Side-chain swaps in a nanobody against a YolD-like protein

The starting design was a 112-residue nanobody (VHH) that found no well-defined position on its target, a YolD-like family protein from Flavobacteriales. All structures and effects described here came from computation and interface scoring, and none was measured in an experiment.

Target sequence: MQEVVKTKPQIIEKELIPQLKFPKELSHVQQEGLMEKLIEATKLGNIDHVKVAIVFEDSEGVKQVETTIWAAGLNYICLKGGMWLPIANIIKIETL

Starting design: EVQLVESGGGLVQAGGSLRLSCVASGISLAGKILAWYRQPPGNERDWVATISILATYYADSVKGRFTVSRDNAKNTLYLQMNSLEPEDTATYYCWDDGNDIWGQGTLVTVSS

Predicted starting complex, target first:
Amino acid sequence: MQEVVKTKPQIIEKELIPQLKFPKELSHVQQEGLMEKLIEATKLGNIDHVKVAIVFEDSEGVKQVETTIWAAGLNYICLKGGMWLPIANIIKIETL
Amino acid sequence: EVQLVESGGGLVQAGGSLRLSCVASGISLAGKILAWYRQPPGNERDWVATISILATYYADSVKGRFTVSRDNAKNTLYLQMNSLEPEDTATYYCWDDGNDIWGQGTLVTVSS
């Protein structure tokens, strides 16, 4: 069973991402069209340095980082500063 | 067998240069997002550089001194390191997003 995020995620600094543990299975429904939105956000991040809110799930629960996306690969996105976030654990992204 | 193999490390004087190579076998690096990391002795692995289809990105500590590149025909990722400093001493690793694998690392020692 997958759930829609209804509570305010814990906002963290992106520099903490390398310390996080990510479950293989999400317990939350991914936003429709997520990959298309990640690609668009990556273009905006590279051209205009646009920040986005990225809501994701780690082993402790639902978290959010607010940053620029530098690259969107097959399995991970690269955030400003070189942190990598697994796409499989991303619930949604939002403009700020 | 899928693997990444780093090479080109060694002992170099401060101010010197090295070029690291990361050769992939069993997979293609073409179209992938790739990165270099380094692990200083006794410390955590730090990000160095990322190369994507769109651009290259560098940690502030290496910007202007290091250049990441790839040669798809040779299935190889490179890191050109110039103006090396003792603080650059580390084991350097390459990483491939598409297959989520790391190499075994190559040691760079920069003497003063």

Residues are numbered sequentially along each chain, not by an antibody scheme. Each candidate was made from the current lead, meaning the best design up to that point.

Candidate 1, Ile33Thr + Ala55Met + Asp97Leu, was inferior to the starting design by the score. It put a small polar side chain in the binder's CDR1 loop, lengthened one in CDR2 and removed a negative charge from CDR3. Neither design could be placed reliably on the target, so there were no contacts to explain the difference. The starting design remained the current lead.

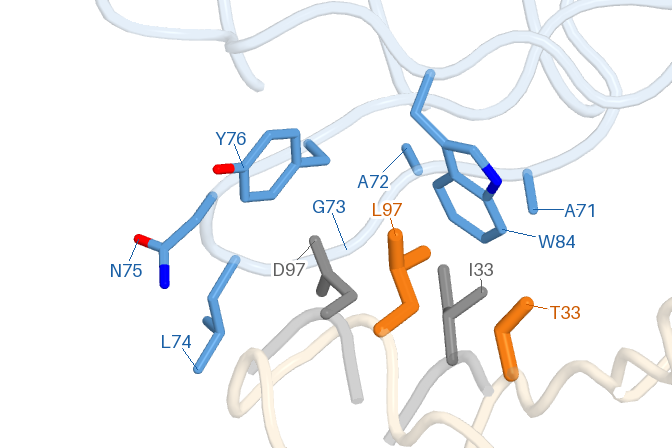
Asp97Leu and Ile33Thr, with old side chains in gray, new ones in orange, and target residues Ala71 through Tyr76 and Trp84 in blue. The close-ups each come from a single predicted structure, whose polar contacts are dashed; the text follows the consensus of the predictions, so the two can differ.

Candidate 2, Tyr57His + Asp97Glu + Asp100Asn, was predicted to stabilize the complex greatly. The nanobody now settled into a definite position. Its Glu97, in CDR3, hydrogen-bonded to the backbone of target Leu74, Asn75 and Tyr76 and lay against target Gly73, Tyr76 and Trp84. Its His57, in CDR2, hydrogen-bonded to target Asn46 and rested on target Trp70, while its Asn100 only grazed target Tyr76. Glutamate is one methylene longer than aspartate, which plausibly let the carboxylate reach backbone NH groups in the target's loop, although this candidate alone could not divide the credit. All three swaps were carried forward.

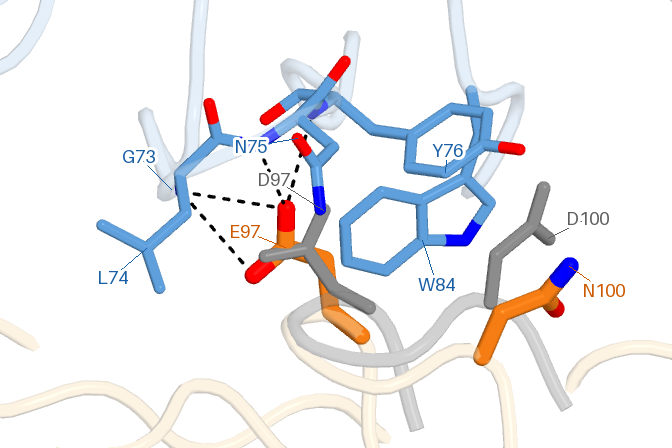
Asp97Glu and Asp100Asn beside target Gly73, Leu74, Asn75, Tyr76 and Trp84.

With Leu54Met + Ala55Lys + Trp95Tyr in candidate 3, the modelled interaction got much weaker. Binder Leu54 had leaned on target Thr42, whereas methionine lay against target Lys43 and Asn46. Binder Lys55, like the alanine before it, hardly reached target Asn46. Binder Trp95 had touched target Tyr76 and Trp84, and the smaller tyrosine kept only Trp84. A new hydrogen bond from binder Tyr37 to the backbone of target Gly82 evidently did not make up for the other changes, and the swaps were dropped.

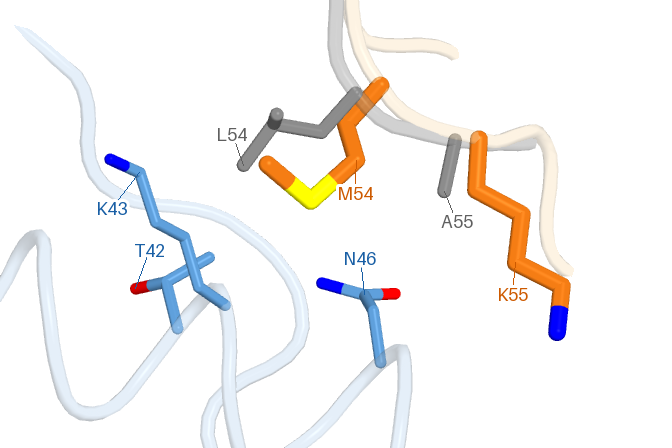
Leu54Met and Ala55Lys with target Thr42, Lys43 and Asn46.

Candidate 4 carried His57Val + Asn100Trp and was expected to be a far weaker binder than the current lead. It no longer had a dependable placement. Valine cannot supply the side-chain hydrogen bond that histidine made to target Asn46, and tryptophan added considerable bulk where asparagine had only brushed target Tyr76. Either could have contributed.

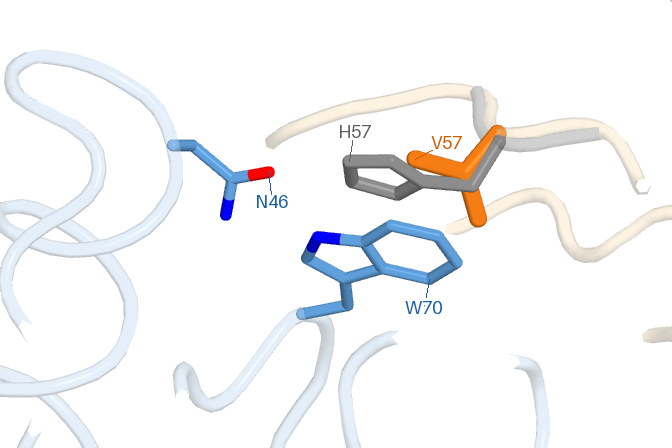
His57Val near target Asn46 and Trp70, with the variant laid onto the earlier design's pose.

Glu97Asp + Gly98Ala, candidate 5, was predicted to destabilize the complex severely. In the current lead, binder Glu97 held the backbone of target Leu74 through Tyr76, and the backbone of binder Gly98 hydrogen-bonded to target Asn75. After the swaps, the nanobody's position became uncertain. Aspartate kept the negative charge, so charge at this position was not sufficient. Its shorter reach was a likely cause, though the added methyl at binder position 98 could also have mattered.

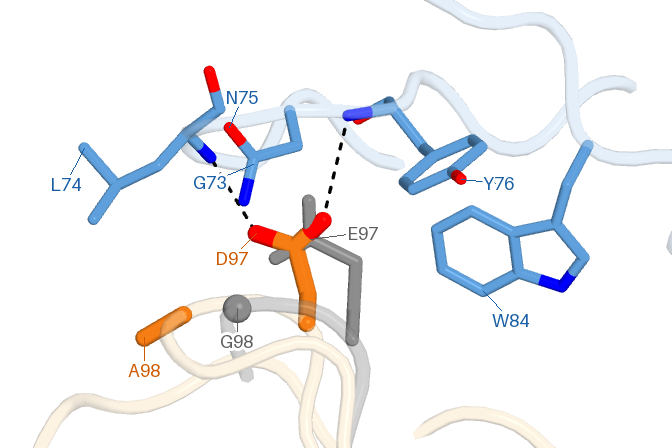
Glu97Asp and Gly98Ala alongside target Gly73 through Tyr76 and Trp84.

Candidate 6 made the single swap Asn99Thr and was superior by the score. Neither side chain at this CDR3 position kept up a contact with the target, so the contacts did not explain the gain. The branched threonine may have influenced the shape of the binder loop that carries Glu97 and Gly98. This candidate became the current lead.

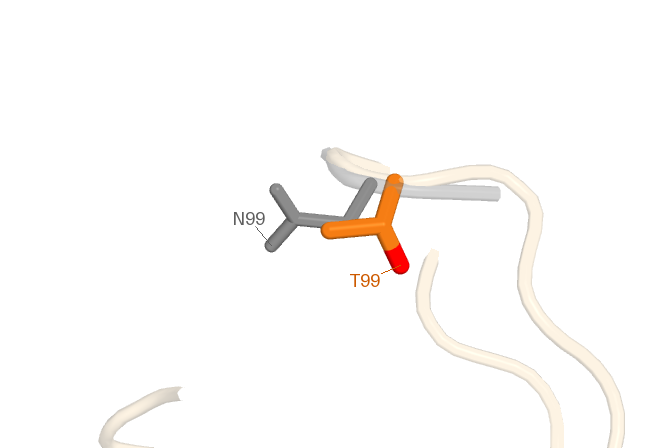
Asn99Thr, with no target residue close enough to be drawn.

Ile33Val + Ile53Asp gave candidate 7, which was expected to be a much stronger binder. Binder Ile33 had sat against target Ala71, Ala72, Gly73 and Trp84, and the shorter valine kept these partners except Ala72. Binder position 53 had no lasting contact before or after. Valine may have fitted this patch of mostly small residues more comfortably, or aspartate may have suited a position facing water, but the contacts gave no clear reason for so large a gain. Both swaps joined the current lead.

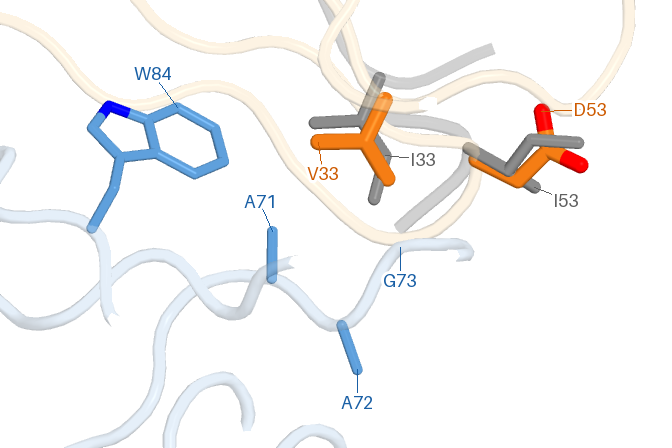
Ile33Val and Ile53Asp with target Ala71, Ala72, Gly73 and Trp84.

In candidate 8, His57Gly + Gly98Arg made the modelled interaction far weaker. Glycine at binder position 57 gave up the hydrogen bond to target Asn46 and was left with scant contact to target Trp70. Binder Arg98 preserved the backbone hydrogen bond to target Asn75 and added a contact with target Leu74. The visible losses thus pointed to removal of the histidine, without clearing the arginine.

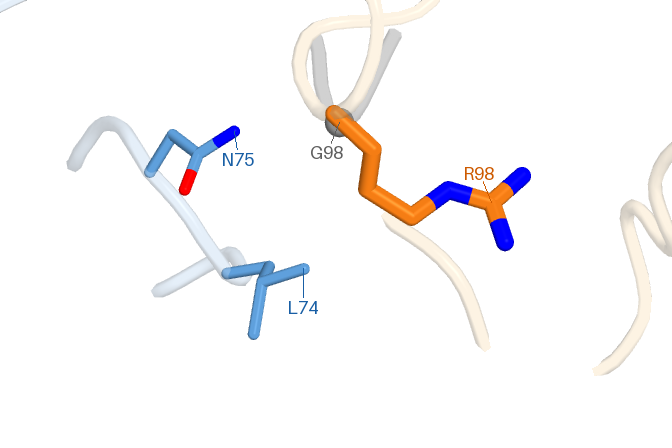
Gly98Arg next to target Leu74 and Asn75.

Candidate 9, His57Ile alone, was far inferior by the score. Isoleucine still lay against target Trp70, but the hydrogen bond to target Asn46 was gone. As a single swap, it showed that hydrophobic contact did not replace histidine here. The likely reason was that the compact imidazole offers both a flat face to the tryptophan and a polar nitrogen to the asparagine.

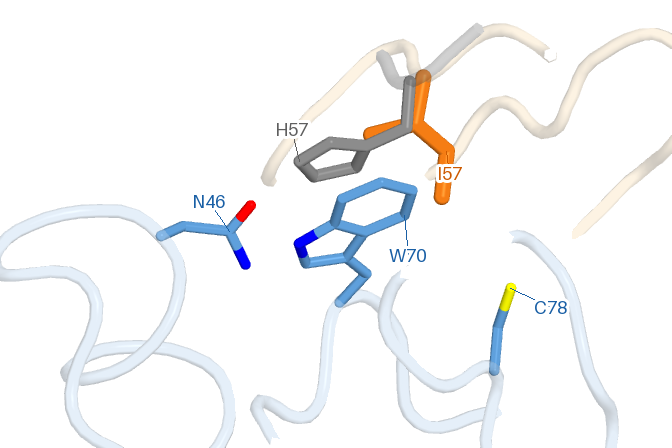
His57Ile among target Asn46, Trp70 and Cys78.

Trp95Ala, in candidate 10, was predicted to destabilize the complex greatly. The binder's tryptophan had rested against target Trp84, while alanine made no persistent contact. The losses spread further: binder Val33 left target Gly73, binder Thr50 left target Trp84, and binder Gly98 lost its backbone hydrogen bond to target Asn75. This suggested that the large indole helped seat the surrounding interface as well as making its own contact.

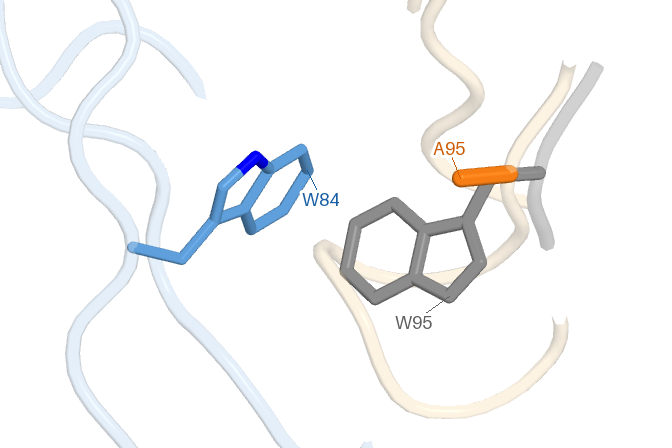
Trp95Ala beside target Trp84.

Candidate 11 introduced Ser52Phe, and the modelled interaction weakened sharply. The binder's serine had only skimmed target Ala71. Phenylalanine made fuller contact with target Ala71 and also reached target Thr42, but binder Leu54 lost its hold on target Thr42 and Lys43. The ring appeared to gain its contacts by displacing a CDR2 neighbour, so the apparent room around the serine was probably not free to fill.

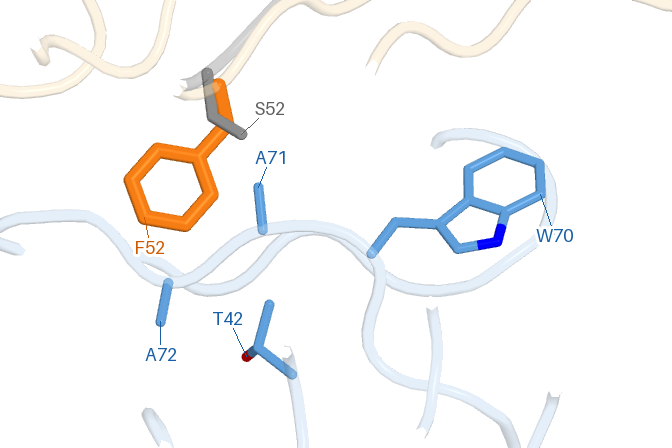
Ser52Phe with target Thr42, Trp70, Ala71 and Ala72.

His57Tyr + Glu97Met + Gly98Leu, candidate 12, was expected to be a much weaker binder. No settled arrangement emerged. Methionine has length but no carboxylate to offer the backbone of target Leu74 through Tyr76, and leucine would restrict the binder's loop more than glycine did. Tyrosine, the starting residue at binder position 57, holds its polar group farther out than histidine and may have suited target Asn46 less well. These effects could not be separated.

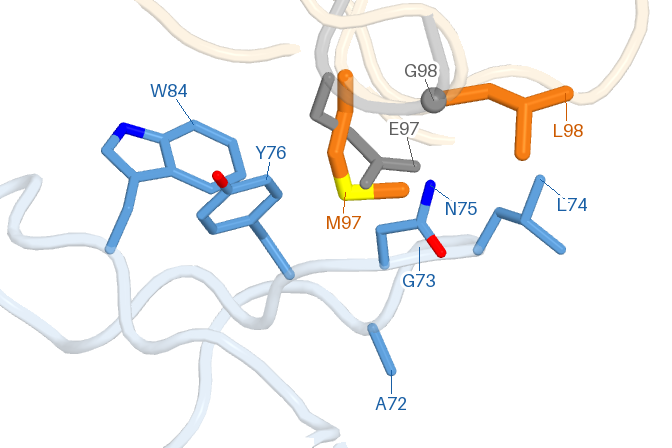
Glu97Met and Gly98Leu near target Ala72 through Tyr76 and Trp84, with the variant overlaid on the earlier design's pose.

Candidate 13 combined Val33Tyr + Glu97Val + Gly98Lys and came out far inferior by the score. Its position on the target was unresolved. A large ring had replaced the binder's compact Val33, which fitted against target Ala71, Gly73 and Trp84, and valine at binder position 97 could not reproduce glutamate's side-chain hydrogen bonds. Crowding, lost polar contacts and the loss of a flexible glycine were all possible causes.

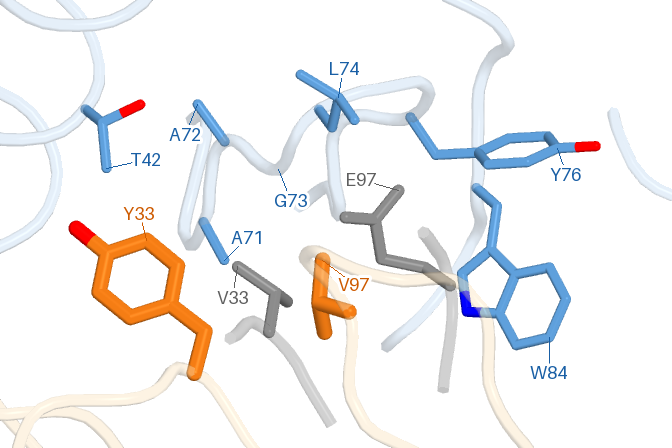
Glu97Val and Val33Tyr with target Thr42, Ala71 through Leu74, Tyr76 and Trp84.

For candidate 14, Ser52Arg + Ala55Ile + Gly98Ala, the prediction was a strongly destabilized complex. Binder Arg52 gained a hydrogen bond to the backbone of target Ala72, and binder Ile55 made firmer contact with target Asn46 than alanine had. However, binder Leu54 again came away from target Thr42 and Lys43. Binder Ala98 retained the backbone hydrogen bond to target Asn75, which suggested that Glu97Asp had been the more disruptive swap in candidate 5.

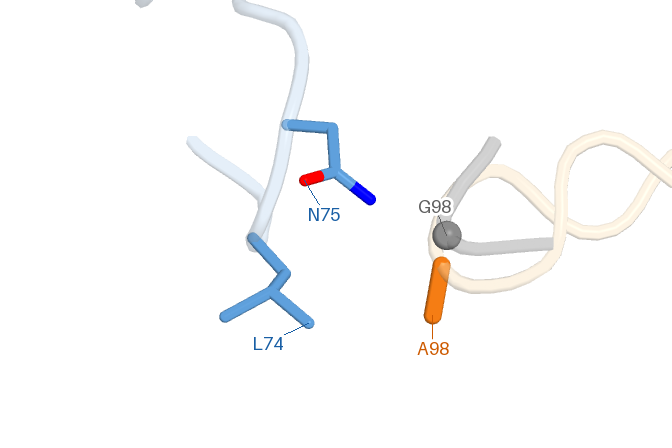
Gly98Ala beside target Leu74 and Asn75.

With His57Val + Trp95Met + Glu97Phe in candidate 15, the modelled interaction became much weaker. The nanobody could not be positioned with any certainty. The swaps removed the side chains that had hydrogen-bonded to target Asn46 and to the target's loop backbone, along with the indole that met target Trp84. All the replacements were hydrophobic, and that property apparently could not stand in for the lost shapes and polar groups.

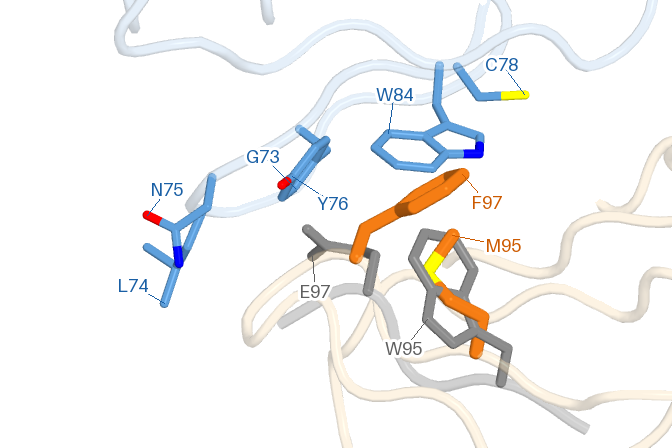
Glu97Phe and Trp95Met with target Gly73 through Tyr76, Cys78 and Trp84.

Candidate 16, His57Ile + Glu97Asn, was expected to bind far more weakly than the current lead. It lacked a clear binding position, whereas His57Ile alone had kept one, so that further loss could be traced to Glu97Asn. Asparagine is polar, but it is shorter than glutamate and uncharged, and it probably could not hold the backbone of target Leu74 through Tyr76 in the same way.

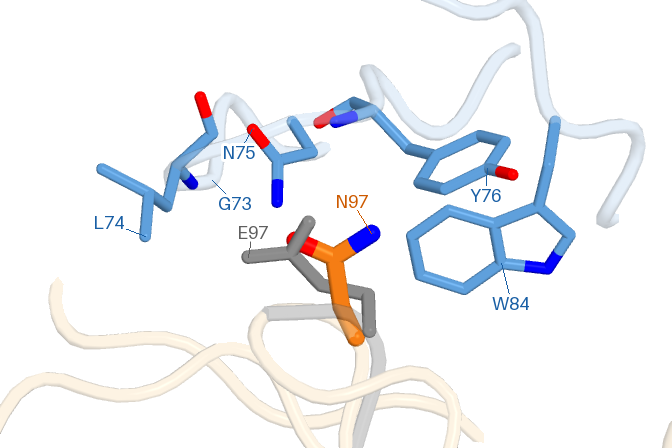
Glu97Asn near target Gly73 through Tyr76 and Trp84, with the variant placed on the earlier design's pose.

Ala55Val + Glu97Tyr left candidate 17 far inferior by the score. Binder Val55 closed in on target Asn46. Binder Tyr97 lay along target Tyr76, Ile77 and Cys78 and used its own backbone to hydrogen-bond with that of target Asn75 and Tyr76, but glutamate's contacts with target Gly73, Leu74 and Trp84 were gone. Target Trp84 also lost binder Val33 and Thr50, and its hydrogen bond with binder Tyr37 gave way to simple packing. The new contacts seemed to come at the expense of the fit around that tryptophan.

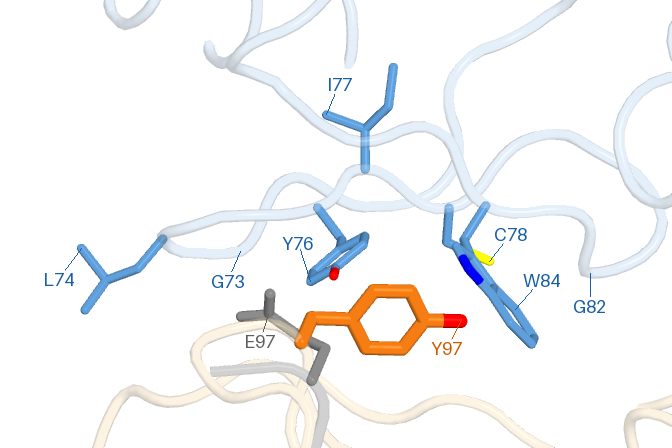
Glu97Tyr among target Gly73, Leu74, Tyr76, Ile77, Cys78, Gly82 and Trp84.

Candidate 18, Ser52Arg on its own, was predicted to destabilize the complex by a wide margin. As in candidate 14, arginine traded serine's faint touch on target Ala71 for a hydrogen bond to the backbone of target Ala72, and binder Leu54 lost target Thr42 and Lys43. This swap was therefore enough to cause that loss. Since phenylalanine had done the same, bulk was a likelier explanation than charge.

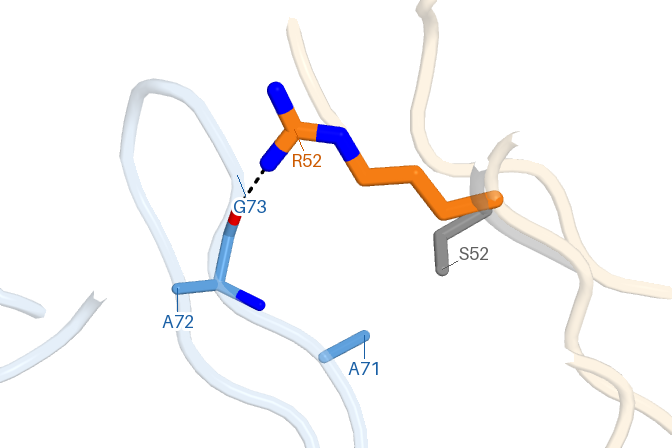
Ser52Arg next to target Ala71, Ala72 and Gly73.

Ala35Phe + His57Leu + Glu97Tyr made up candidate 19, whose modelled interaction was much weaker. No reliable placement was found. Binder Ala35 had been just within reach of target Trp84, so phenylalanine may have crowded that residue, while the other swaps removed the histidine bonded to target Asn46 and the glutamate bonded to the target's loop. The result could not be assigned to any one of them.

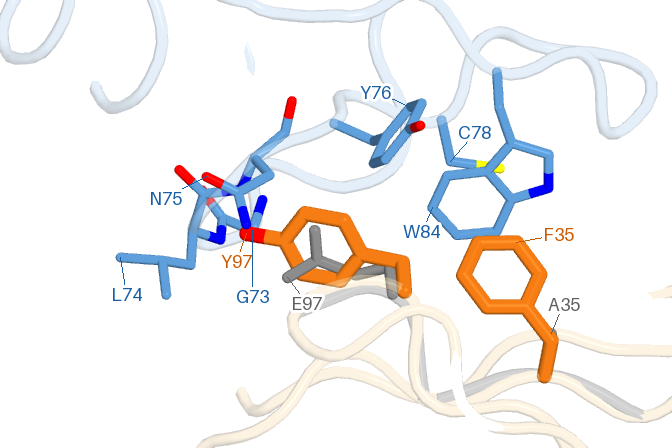
Glu97Tyr and Ala35Phe near target Gly73 through Tyr76, Cys78 and Trp84, with the variant superimposed on the earlier design's pose.

The best design overall was candidate 7, which differed from the start by Ile33Val + Ile53Asp + Tyr57His + Asp97Glu + Asn99Thr + Asp100Asn. It had a confidently predicted interface and was expected to be a far stronger binder than the starting design.

Final design: EVQLVESGGGLVQAGGSLRLSCVASGISLAGKVLAWYRQPPGNERDWVATISDLATHYADSVKGRFTVSRDNAKNTLYLQMNSLEPEDTATYYCWDEGTNIWGQGTLVTVSS

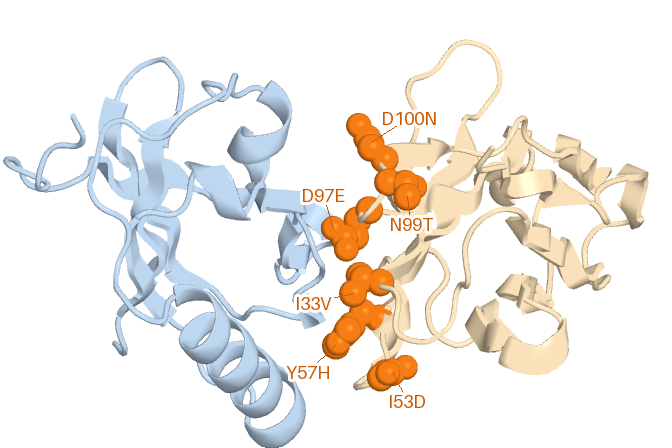
The whole final complex, with the target in pale blue, the binder in pale orange and the side chains that differ from the start as orange spheres.

Taken together, the predictions favored a binder that held the backbone of target Leu74 through Tyr76 and surrounded target Trp84. At binder position 97 they favored glutamate, apparently for its combination of reach and carboxylate, with the backbone of binder Gly98 bonding to target Asn75 beside it. Around target Trp84 they favored a large aromatic at binder position 95, accompanied in the best design by the binder's compact Val33 and Thr50 and a hydrogen bond from its Tyr37. At binder position 57 they favored histidine, which served both target Asn46 and Trp70. Binder Trp47, never swapped, covered target Trp70, Gly81 and Gly82, and a small serine at binder position 52 appeared to let the binder's hydrophobic Leu54 stay on target Thr42 and Lys43. Away from the contacts, binder Thr99 was preferred to asparagine.

The predictions disfavored bulk at binder position 52, a purely hydrophobic side chain at 57 and truncation of the tryptophan at 95. Every candidate that replaced binder Glu97 also fared far worse, though each carried other swaps too. Added contacts did not improve the modelled interaction when they displaced existing ones.